The target was Peptidase P60 from Burkholderiaceae.

Target sequence: MMCTRAEFVAEARTWLHTPFKAQGRLKGIGVDCGGLVVCVAKSFGLTEFDVSGYKLRMGESLATYCEANMQRVALADADAADVLLFQWNGTPSHVAILTDRDHVIHAFVPNKEVIEHRLDDRMRSLIRCAYHVPGVV

Starting minibinder sequence: QTELEIYFMIELELDLEEIKKDPDAVVEKYVELYKKYLPDATEEDIKNFRNFMEEFVKDQLENQ

Computed backbone of the complex, before any changes:
């Protein structure tokens, strides 16, 4: 299964304003940061797996999902539809989808919903690594 | 420096069963973490964060 970067981003944007809900997976009803990535990828048949297996922290599950299901890319090469993994104090904590090199869409706790906004310097300083979703061209 | 980092920590550690059991205790847990990580926060900052957490926790319980 394949889709373009533009198609992936367009699907992600259909989730705008979906409320933040822990473990939510339903457009318009509720979604969390990992759920947004999984649900958009699933809409194109690009993944069969969800973020799962809470061990010590949810962040370990996010990192495991990213490493198992996506390909690392150099941060300088990350572009629309690529996924950024963020960290807090060395612990993987959050994911967002690039809509272009300077903007992200994600389910974001401070705004309590899926939003798209500019990736400011504070957030950039917390990026752990970037990933390409296999099948996005 | 780091208010953003607190929001990442909330997301990382959020436990719906804990919220269902005692939502006020969850709010106060994160208020104490806020104070710990932002020792220069004013009383107004703490009040605003508590109000945010109260609304956030309520939102997680709504529509089940």
């Amino acid at each position: 299964m394949m889709c373009t970067r533009a198609e992936f981003v367009a699907e992600a944007r259909t989730w705008l304003h979906t409320p933040f809900k822990a473990q939510g997976r339903l457009k318009g009803i509720g979604v969390d940061c990992g759920g947004l990535v999984v649900c958009v990828a699933k809409s194109f048949g690009l993944t069969e797996f969800d973020v799962s297996g809470y061990k010590l922290r949810m962040g370990e599950s996010l990192a495991t999902y990213c490493e198992a299901n996506m390909q690392r890319v150099a941060l300088a090469d990350a572009d629309a539809a690529d996924v950024l993994l963020f960290q807090w104090n060395g612990t993987p904590s959050h994911v967002a989808i690039l809509t272009d090199r300077d903007h992200v869409i994600h389910a974001f706790v401070p705004n309590k919903e899926v939003i798209e906004h500019r990736l400011d310097d504070r957030m950039r300083s917390l990026i752990r690594c970037a990933y390409h979703v296999p099948g996005v061209v | 420096q780091t208010e953003l980092e607190i929001y990442f920590m909330i997301e990382l550690e959020l436990d719906l069963e804990e919220i269902k059991k005692d939502p006020d205790a969850v709010v106060e847990k994160y208020v104490e973490l806020y104070k710990k990580y932002l020792p220069d926060a004013t009383e107004e900052d703490i009040k605003n964060f508590r109000n945010f957490m109260e609304e956030f926790v309520k939102d997680q319980l709504e529509n089940q």

All structures here were modeled rather than measured, so every effect on binding should be read as a prediction.

The first variant, p.Glu5Pro, replaced a glutamate in the binder's first helix that rested against target Trp88. Predicted affinity was essentially unchanged, and the starting design remained the parent sequence. Proline touched the same tryptophan, suggesting that this contact did not need a charge. Proline is also usually tolerated in a helix's opening turn.

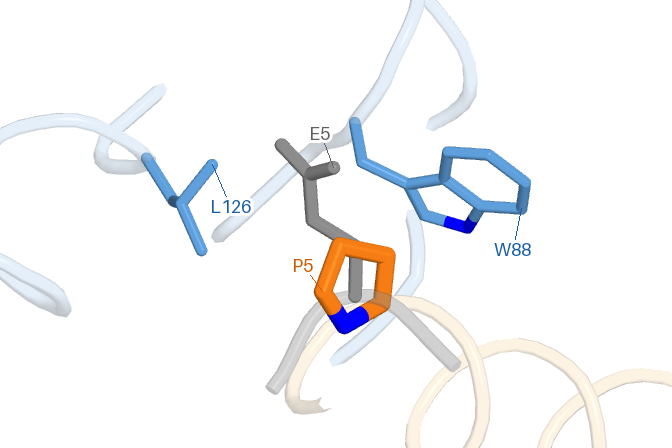
The p.Glu5Pro replacement near target Trp88 and Leu126, with the old side chain gray, the new one orange and target residues blue. Each close-up shows one of several predicted models, with close polar atoms joined by dashes; the text follows the consensus of the predictions, so the two can differ.

Farther along that helix, p.Leu12Phe changed a leucine lying against target Met58 and Ser93. This variant ranked about level with the parent sequence and was not retained. The ring met target Gly59, Thr91 and Ser93, while binder Phe56 lost touch with target Lys112. The extra bulk seemed merely to trade contacts.

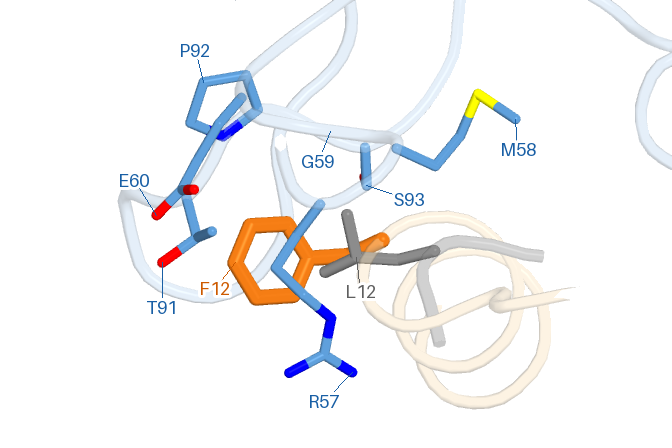
The p.Leu12Phe replacement among target Met58, Gly59, Thr91 and Ser93.

Next, p.Leu4Phe, p.Leu12Tyr and p.Asn63Tyr came together. Leu4 had nestled among target Phe108, Arg122, Met123 and Leu126, Leu12 lay by target Met58 and Ser93, and Asn63 grazed target Lys21. The ranking hardly moved, so the parent sequence stayed. Phe4 kept the leucine's partners, Tyr12 reached target Thr91 and Ser93, and Tyr63 found no lasting contact. As a set, the rings appeared to be tolerated without adding anything.

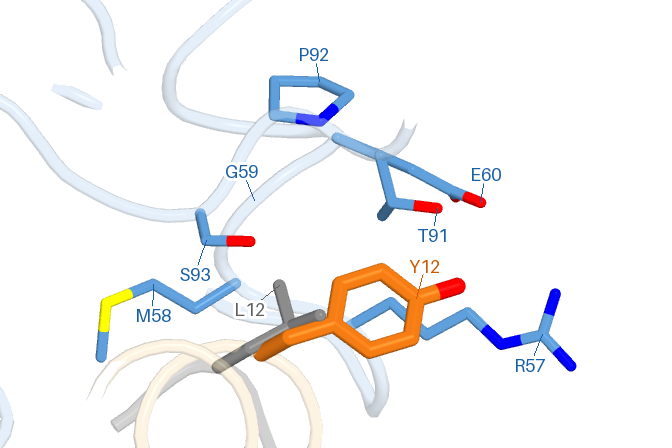
The p.Leu12Tyr replacement near target Met58, Thr91 and Ser93.

With p.Tyr7Asn, a small amide took the place of a first-helix ring that covered target Val109 and Pro110. The variant was far less likely to bind, by the model, and was discarded. No reliable bound arrangement emerged. Asparagine was probably too short and polar to cover that nonpolar patch, and it is also a weak helix former.

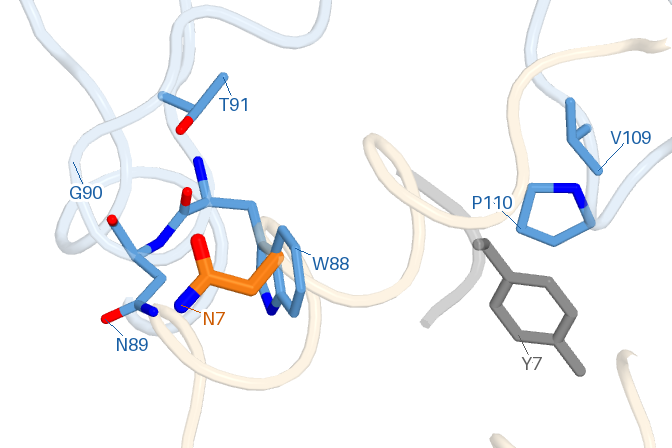
The p.Tyr7Asn variant laid onto the parent sequence's pose, near target Val109 and Pro110.

In the binder's fourth helix, p.Phe56Tyr added a hydroxyl to a ring touching target Phe20, Val109 and Lys112. Predicted affinity fell, and phenylalanine was kept. Tyrosine still met target Phe20 and Val109 but not Lys112, and binder Leu14 and Leu16 both came away from target Ala22. The hydroxyl may have fitted poorly in these greasy surroundings and nudged neighboring parts of the binder.

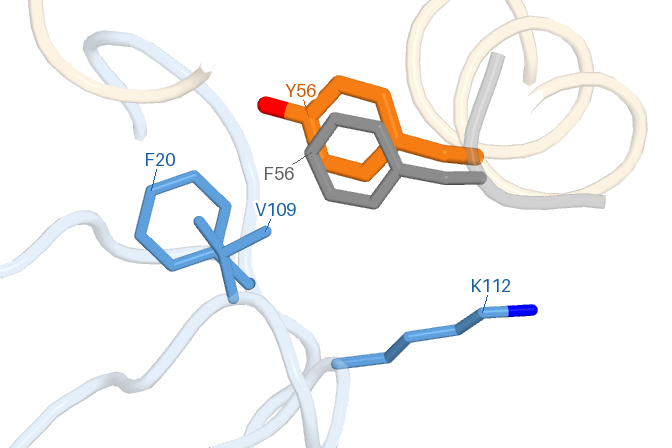
The p.Phe56Tyr replacement beside target Phe20, Val109 and Lys112.

The replacement p.Leu12Gly removed the side chain that lay on target Met58 and Ser93. This gave a better predicted binder, which became the parent sequence. Gly12 formed a backbone-to-backbone hydrogen bond with target Gly59, although binder Phe56 lost its contact with target Lys112. Leucine, phenylalanine and tyrosine had all made side-chain contacts here, but having no side chain apparently let the main chains come close enough to pair.

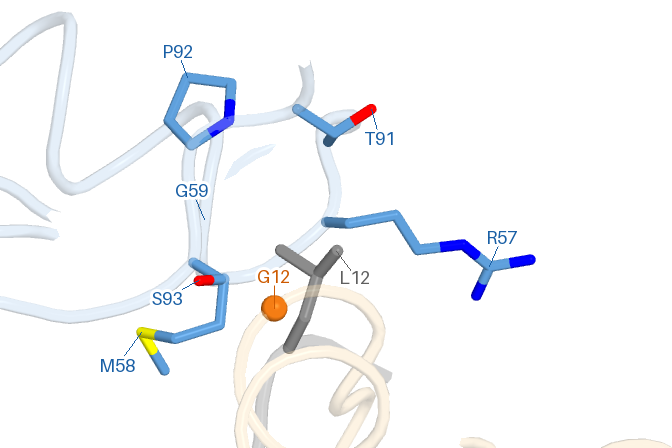
The p.Leu12Gly replacement near target Met58, Gly59 and Ser93.

The following variant combined p.Met9Tyr, p.Gly12Tyr and p.Leu14Trp. Met9 had touched target Trp88, Gly12 paired with the backbone of target Gly59, and Leu14, in the loop after the first helix, contacted target Phe20 and hydrogen-bonded to the Met58 backbone. It ranked far worse and was dropped. The model could not place it convincingly. The rings may have crowded a closely fitting surface, though none could be blamed individually.

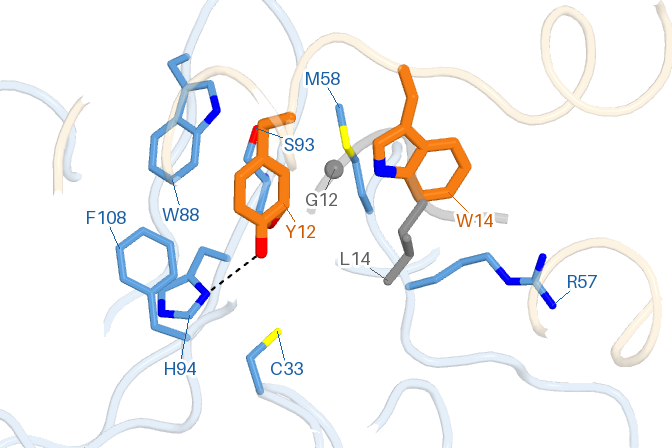
The p.Gly12Tyr and p.Leu14Trp replacements, with target Met58, Trp88, Ser93 and His94.

Then came p.Thr2Asp, p.Glu5Pro and p.Glu11Gln. Thr2 had hydrogen-bonded to target Arg122, Glu5 touched target Trp88 and Leu126, and Glu11 sat among target Phe20, Cys33 and Val109 while hydrogen-bonding to His94. Predicted affinity rose, and all three replacements entered the parent sequence. Asp2 made a salt bridge with target Arg122, and Pro5 stayed on Trp88, which binder Tyr37 no longer touched. Gln11 kept the bond to target His94 and added one to the Val109 backbone. An amide can donate hydrogen bonds where a carboxylate cannot, and it costs less to bury. Proline alone had been neutral earlier, hinting at positions 2 and 11, but their contributions were not separated.

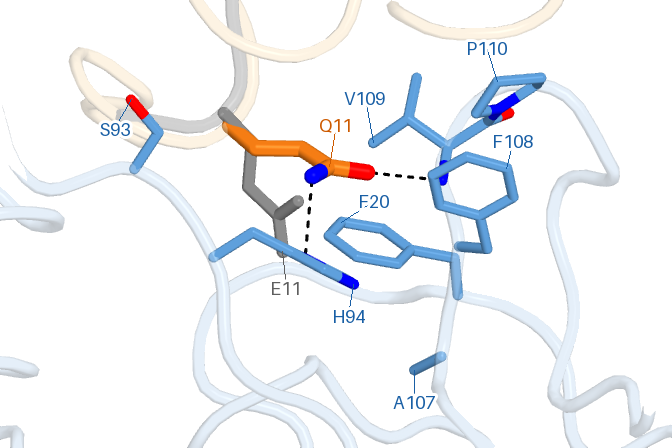
The p.Glu11Gln replacement among target Phe20, His94, Phe108 and Val109.

At the end of the first helix, p.Glu13Ile replaced a glutamate that only brushed target Arg57. The result was a poorer predicted binder, and Glu13 stayed. Isoleucine leaned on that arginine, binder Phe8 gained a backbone hydrogen bond to target Ser93, and binder Tyr37 returned to target Trp88. These added contacts did not explain the decline. Losing a negative charge near the arginine might have mattered more.

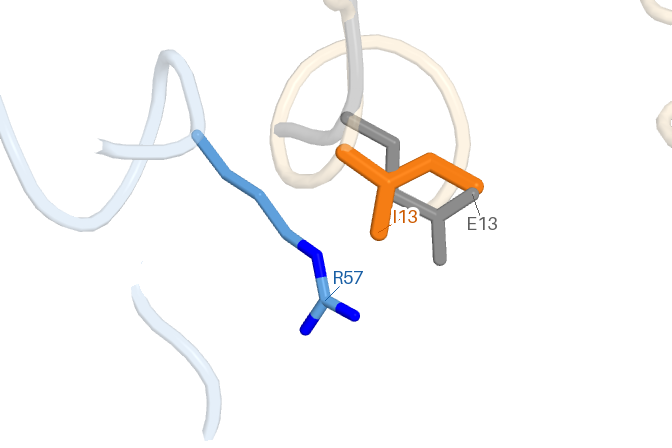
The p.Glu13Ile replacement beside target Arg57.

Another variant carried p.Gln11Tyr, p.Phe56Lys and p.Gln60Ile. Gln11 had hydrogen-bonded to target His94 and the Val109 backbone, Phe56 rested on target Phe20 and Val109, and Gln60 bonded to the backbone of target Phe20 and Ala22. Predicted affinity fell sharply, and the set was rejected. No dependable complex was obtained. Removing both amides while putting a charge on a nonpolar patch offered several plausible causes.

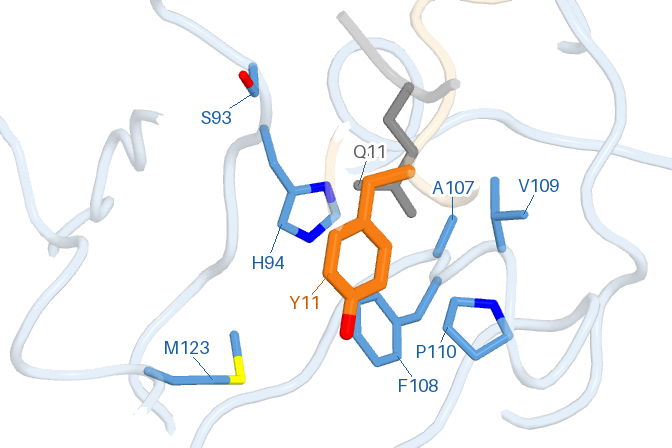
The p.Gln11Tyr replacement, with the variant laid onto the parent sequence's pose near target His94, Phe108 and Val109.

The replacements p.Phe8Arg, p.Glu13Gly and p.Glu55Gln were also tested jointly. Phe8 had occupied a pocket lined by target Phe86, Trp88, Ser93, His94, Phe108 and Leu126. Glu13 grazed target Arg57, and Glu55 formed a salt bridge with target Lys112. By the model, this variant was much less likely to bind, and it went no further. Its position on the target was unresolved. Arginine in a largely hydrophobic pocket was an obvious suspect, but both acids near target positive charges had been lost too.

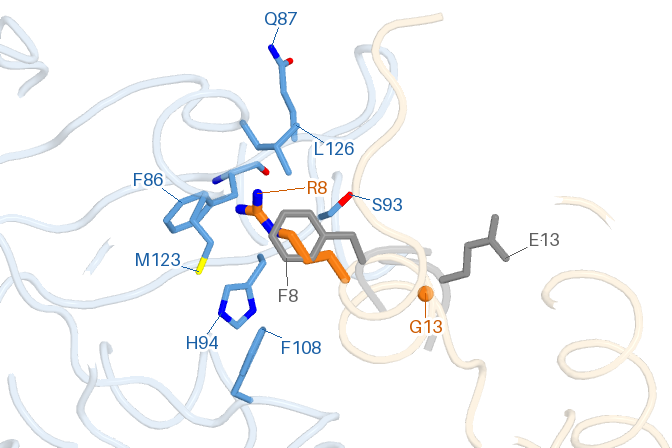
The p.Phe8Arg and p.Glu13Gly replacements, with the variant laid onto the parent sequence's pose near target Phe86, His94, Phe108 and Leu126.

With p.Gly12Phe, a ring was placed where glycine had paired with the backbone of target Gly59. The variant ranked worse, leaving glycine in the parent sequence. Phe12 contacted target Pro92 and Ser93, but the backbone bond disappeared and binder Leu14 left target Phe20. New contacts from binder Phe56 to target Lys112 and binder Gln60 to target Lys21 did not compensate. Phenylalanine had earlier matched leucine, so both probably obstructed the close approach that glycine allowed.

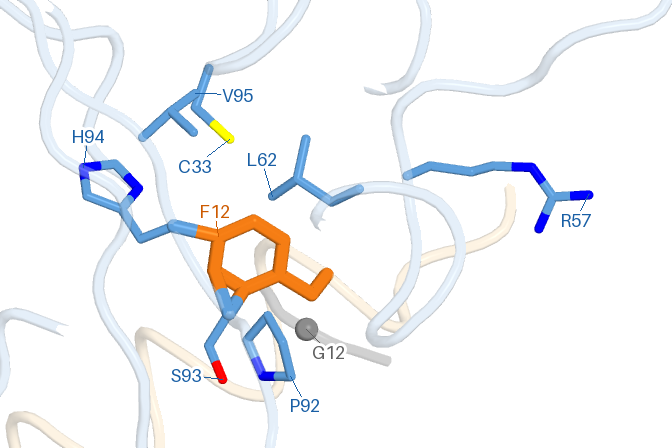
The p.Gly12Phe replacement near target Pro92, Ser93 and His94.

In the fourth helix, p.Gln60Asn shortened the amide side chain that hydrogen-bonded to the backbone of target Phe20 and Ala22. This was a much poorer predicted binder and was set aside. Asparagine held on to target Ala22 but lost Phe20, while binder Glu13 gained a salt bridge with target Arg57. Glutamine's extra methylene seemed necessary to span both backbone partners.

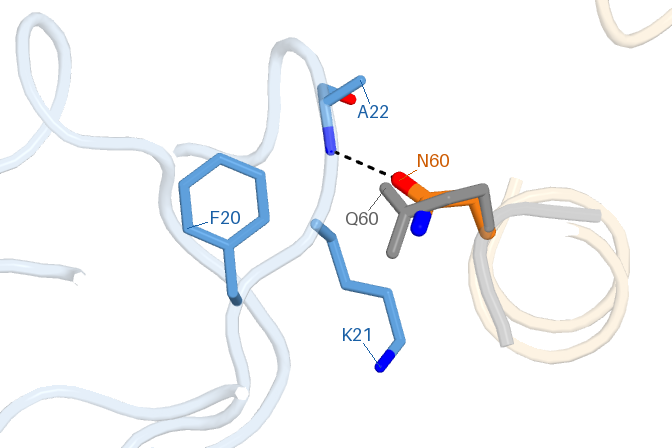
The p.Gln60Asn replacement beside target Phe20, Lys21 and Ala22.

Earlier in the same helix, p.Phe52Met put a flexible chain in place of a ring lying across target Val109, Pro110 and Lys112. Predicted affinity dropped steeply, so Phe52 remained. Methionine only skimmed target Pro110. Elsewhere, binder Pro5 reached target Arg122, and binder Leu14 gained packing and a backbone bond with target Met58. Hydrophobicity alone was apparently insufficient here without the ring's broad face.

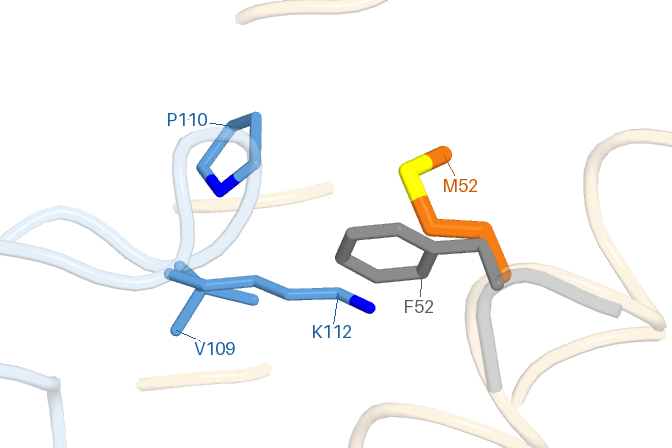
The p.Phe52Met replacement near target Val109, Pro110 and Lys112.

The next combination was p.Leu14Phe, p.Leu16Ser and p.Glu55Arg. Leu14 had contacted target Phe20 and Ala22, Leu16 in the second helix lightly touched target Ala22 and Gln23, and Glu55 paired with target Lys112. The variant ranked far below the parent sequence and was not adopted. Modeling gave no trustworthy placement. Charge reversal opposite the lysine could have been repulsive, although either leucine replacement might also have disturbed the fit.

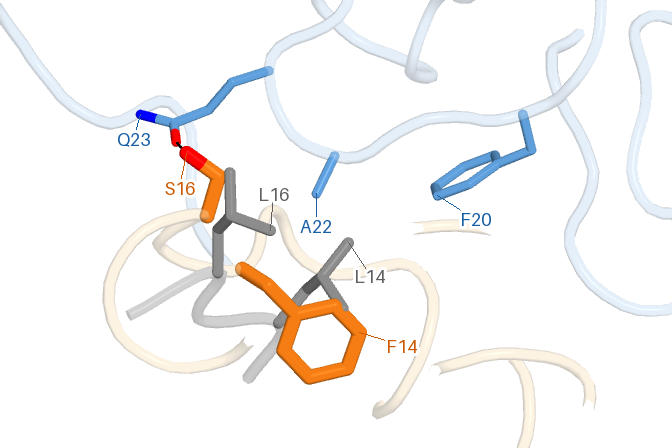
The p.Leu14Phe and p.Leu16Ser replacements near target Phe20, Ala22 and Gln23.

On its own, p.Leu14Tyr enlarged the loop residue resting on target Phe20 and Ala22. Binding became far less likely, by the model, and leucine was retained. Tyrosine kept both partners, reached target Met58 and hydrogen-bonded to target Asp32, but binder Asp59 lost its salt bridge with target Lys112. The local contacts did not account for so large a loss. A ring here may have shifted the binder, consistent with the combinations containing Trp14 or Phe14.

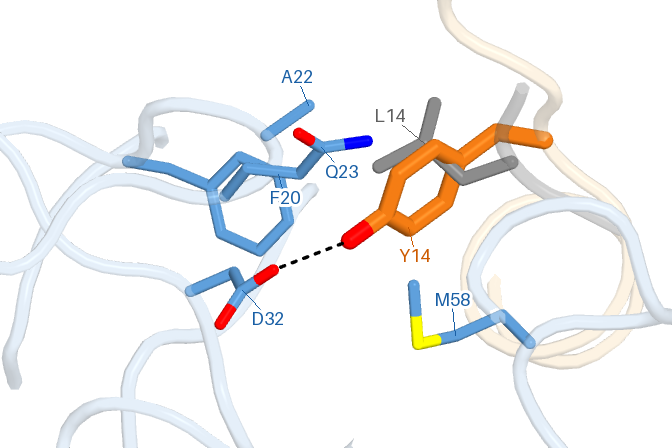
The p.Leu14Tyr replacement among target Phe20, Ala22, Asp32 and Met58.

The replacement p.Phe8Met changed the residue enclosed by target Phe86, Trp88, Ser93, His94, Phe108 and Leu126. This variant ranked better and became the parent sequence. Methionine kept target Phe86, Ser93, His94 and Leu126 while giving up Trp88 and Phe108. Binder Gln11 took over from binder Leu4 in touching target Phe108, and binder Glu13 formed a salt bridge with target Arg57. A slimmer, flexible side chain that remained nonpolar may have let the helix settle more comfortably.

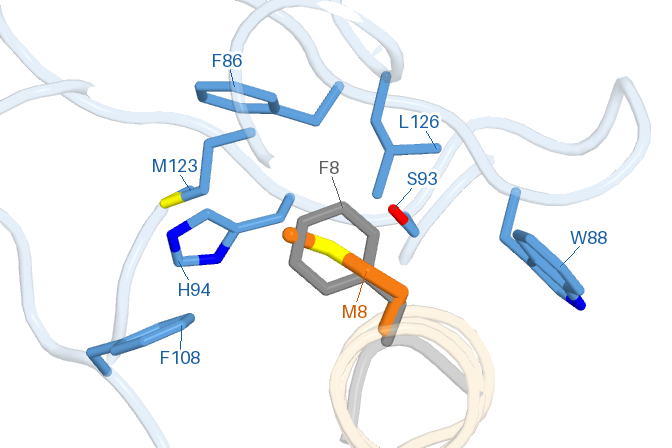
The p.Phe8Met replacement among target Phe86, Trp88, His94, Phe108 and Leu126.

With p.Pro5Arg, a long basic side chain replaced the proline against target Trp88. Predicted affinity fell a long way, and proline stayed. Arginine still touched the tryptophan, and binder Met8 lost only target Ser93, so contacts explained little. Since glutamate and proline had both been tolerated, the positive charge may have been at fault, sitting at a helix's amino end and not far from target Arg122.

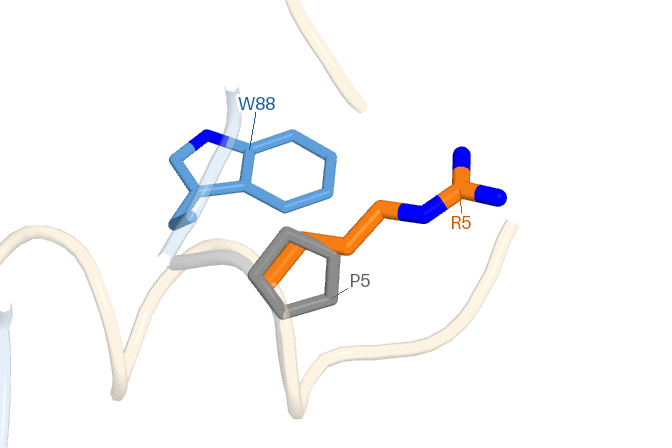
The p.Pro5Arg replacement beside target Trp88.

The replacement p.Phe52Val put a short, branched side chain where the ring covered target Val109, Pro110 and Lys112. It made a far poorer predicted binder and was not kept. Valine had no persistent target contact, and binder Asp59 lost its salt bridge to target Lys112, although binder Leu4 and Met8 regained target Phe108. As with methionine, the likely problem was a failure to cover the patch.

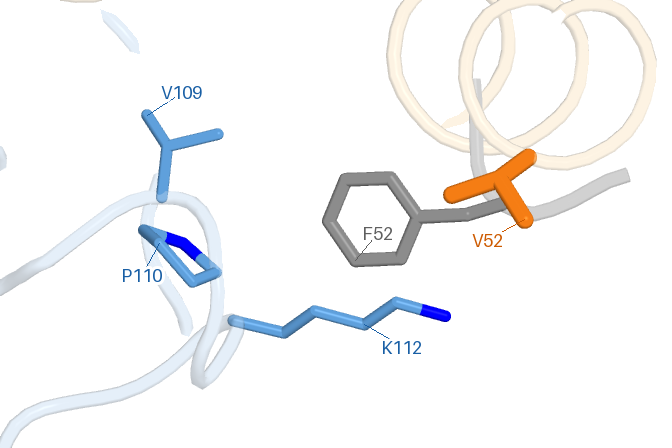
The p.Phe52Val replacement near target Val109, Pro110 and Lys112.

The best design overall carried p.Thr2Asp, p.Glu5Pro, p.Phe8Met, p.Glu11Gln and p.Leu12Gly. It ranked far better than the starting design, and its interface was predicted with confidence.

Final minibinder sequence: QDELPIYMMIQGELDLEEIKKDPDAVVEKYVELYKKYLPDATEEDIKNFRNFMEEFVKDQLENQ

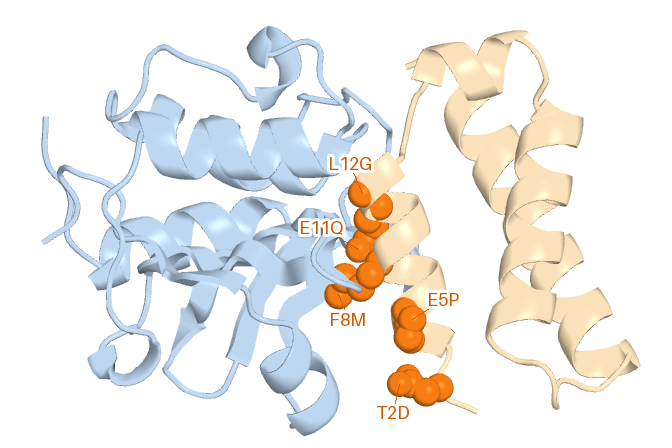
The final complex, with the target pale blue, the binder pale orange and side chains that differ from the start as orange spheres.

Overall, the predictions favored an interface carried mainly by the binder's first and fourth helices. They favored aromatic rings at binder Tyr7 and Phe52 over the target's Val109 and Pro110 patch, and Phe56 without a hydroxyl against target Phe20 and Val109. The pocket by target Phe86 and Leu126 preferred flexible, nonpolar methionine to phenylalanine at binder position 8, with binder Leu4 alongside. Position 12 did best as glycine, whose backbone hydrogen-bonded to target Met58, Gly59 and Ser93 in the final model, and position 14 as leucine.

Among polar residues, the predictions favored full-length Gln60 reaching the backbone of target Phe20 and Ala22. They also supported Gln11 at target His94 and Val109, and Asp2 opposite target Arg122, though only as part of a group. Binder Glu13 faced target Arg57, while binder Glu55 and Asp59 faced target Lys112, an acidic pair whose individual worth was untested. The replacements to avoid, by the model, were smaller side chains at binder positions 7, 52 and 60, rings at 12 and 14, isoleucine at 13 and arginine at 5.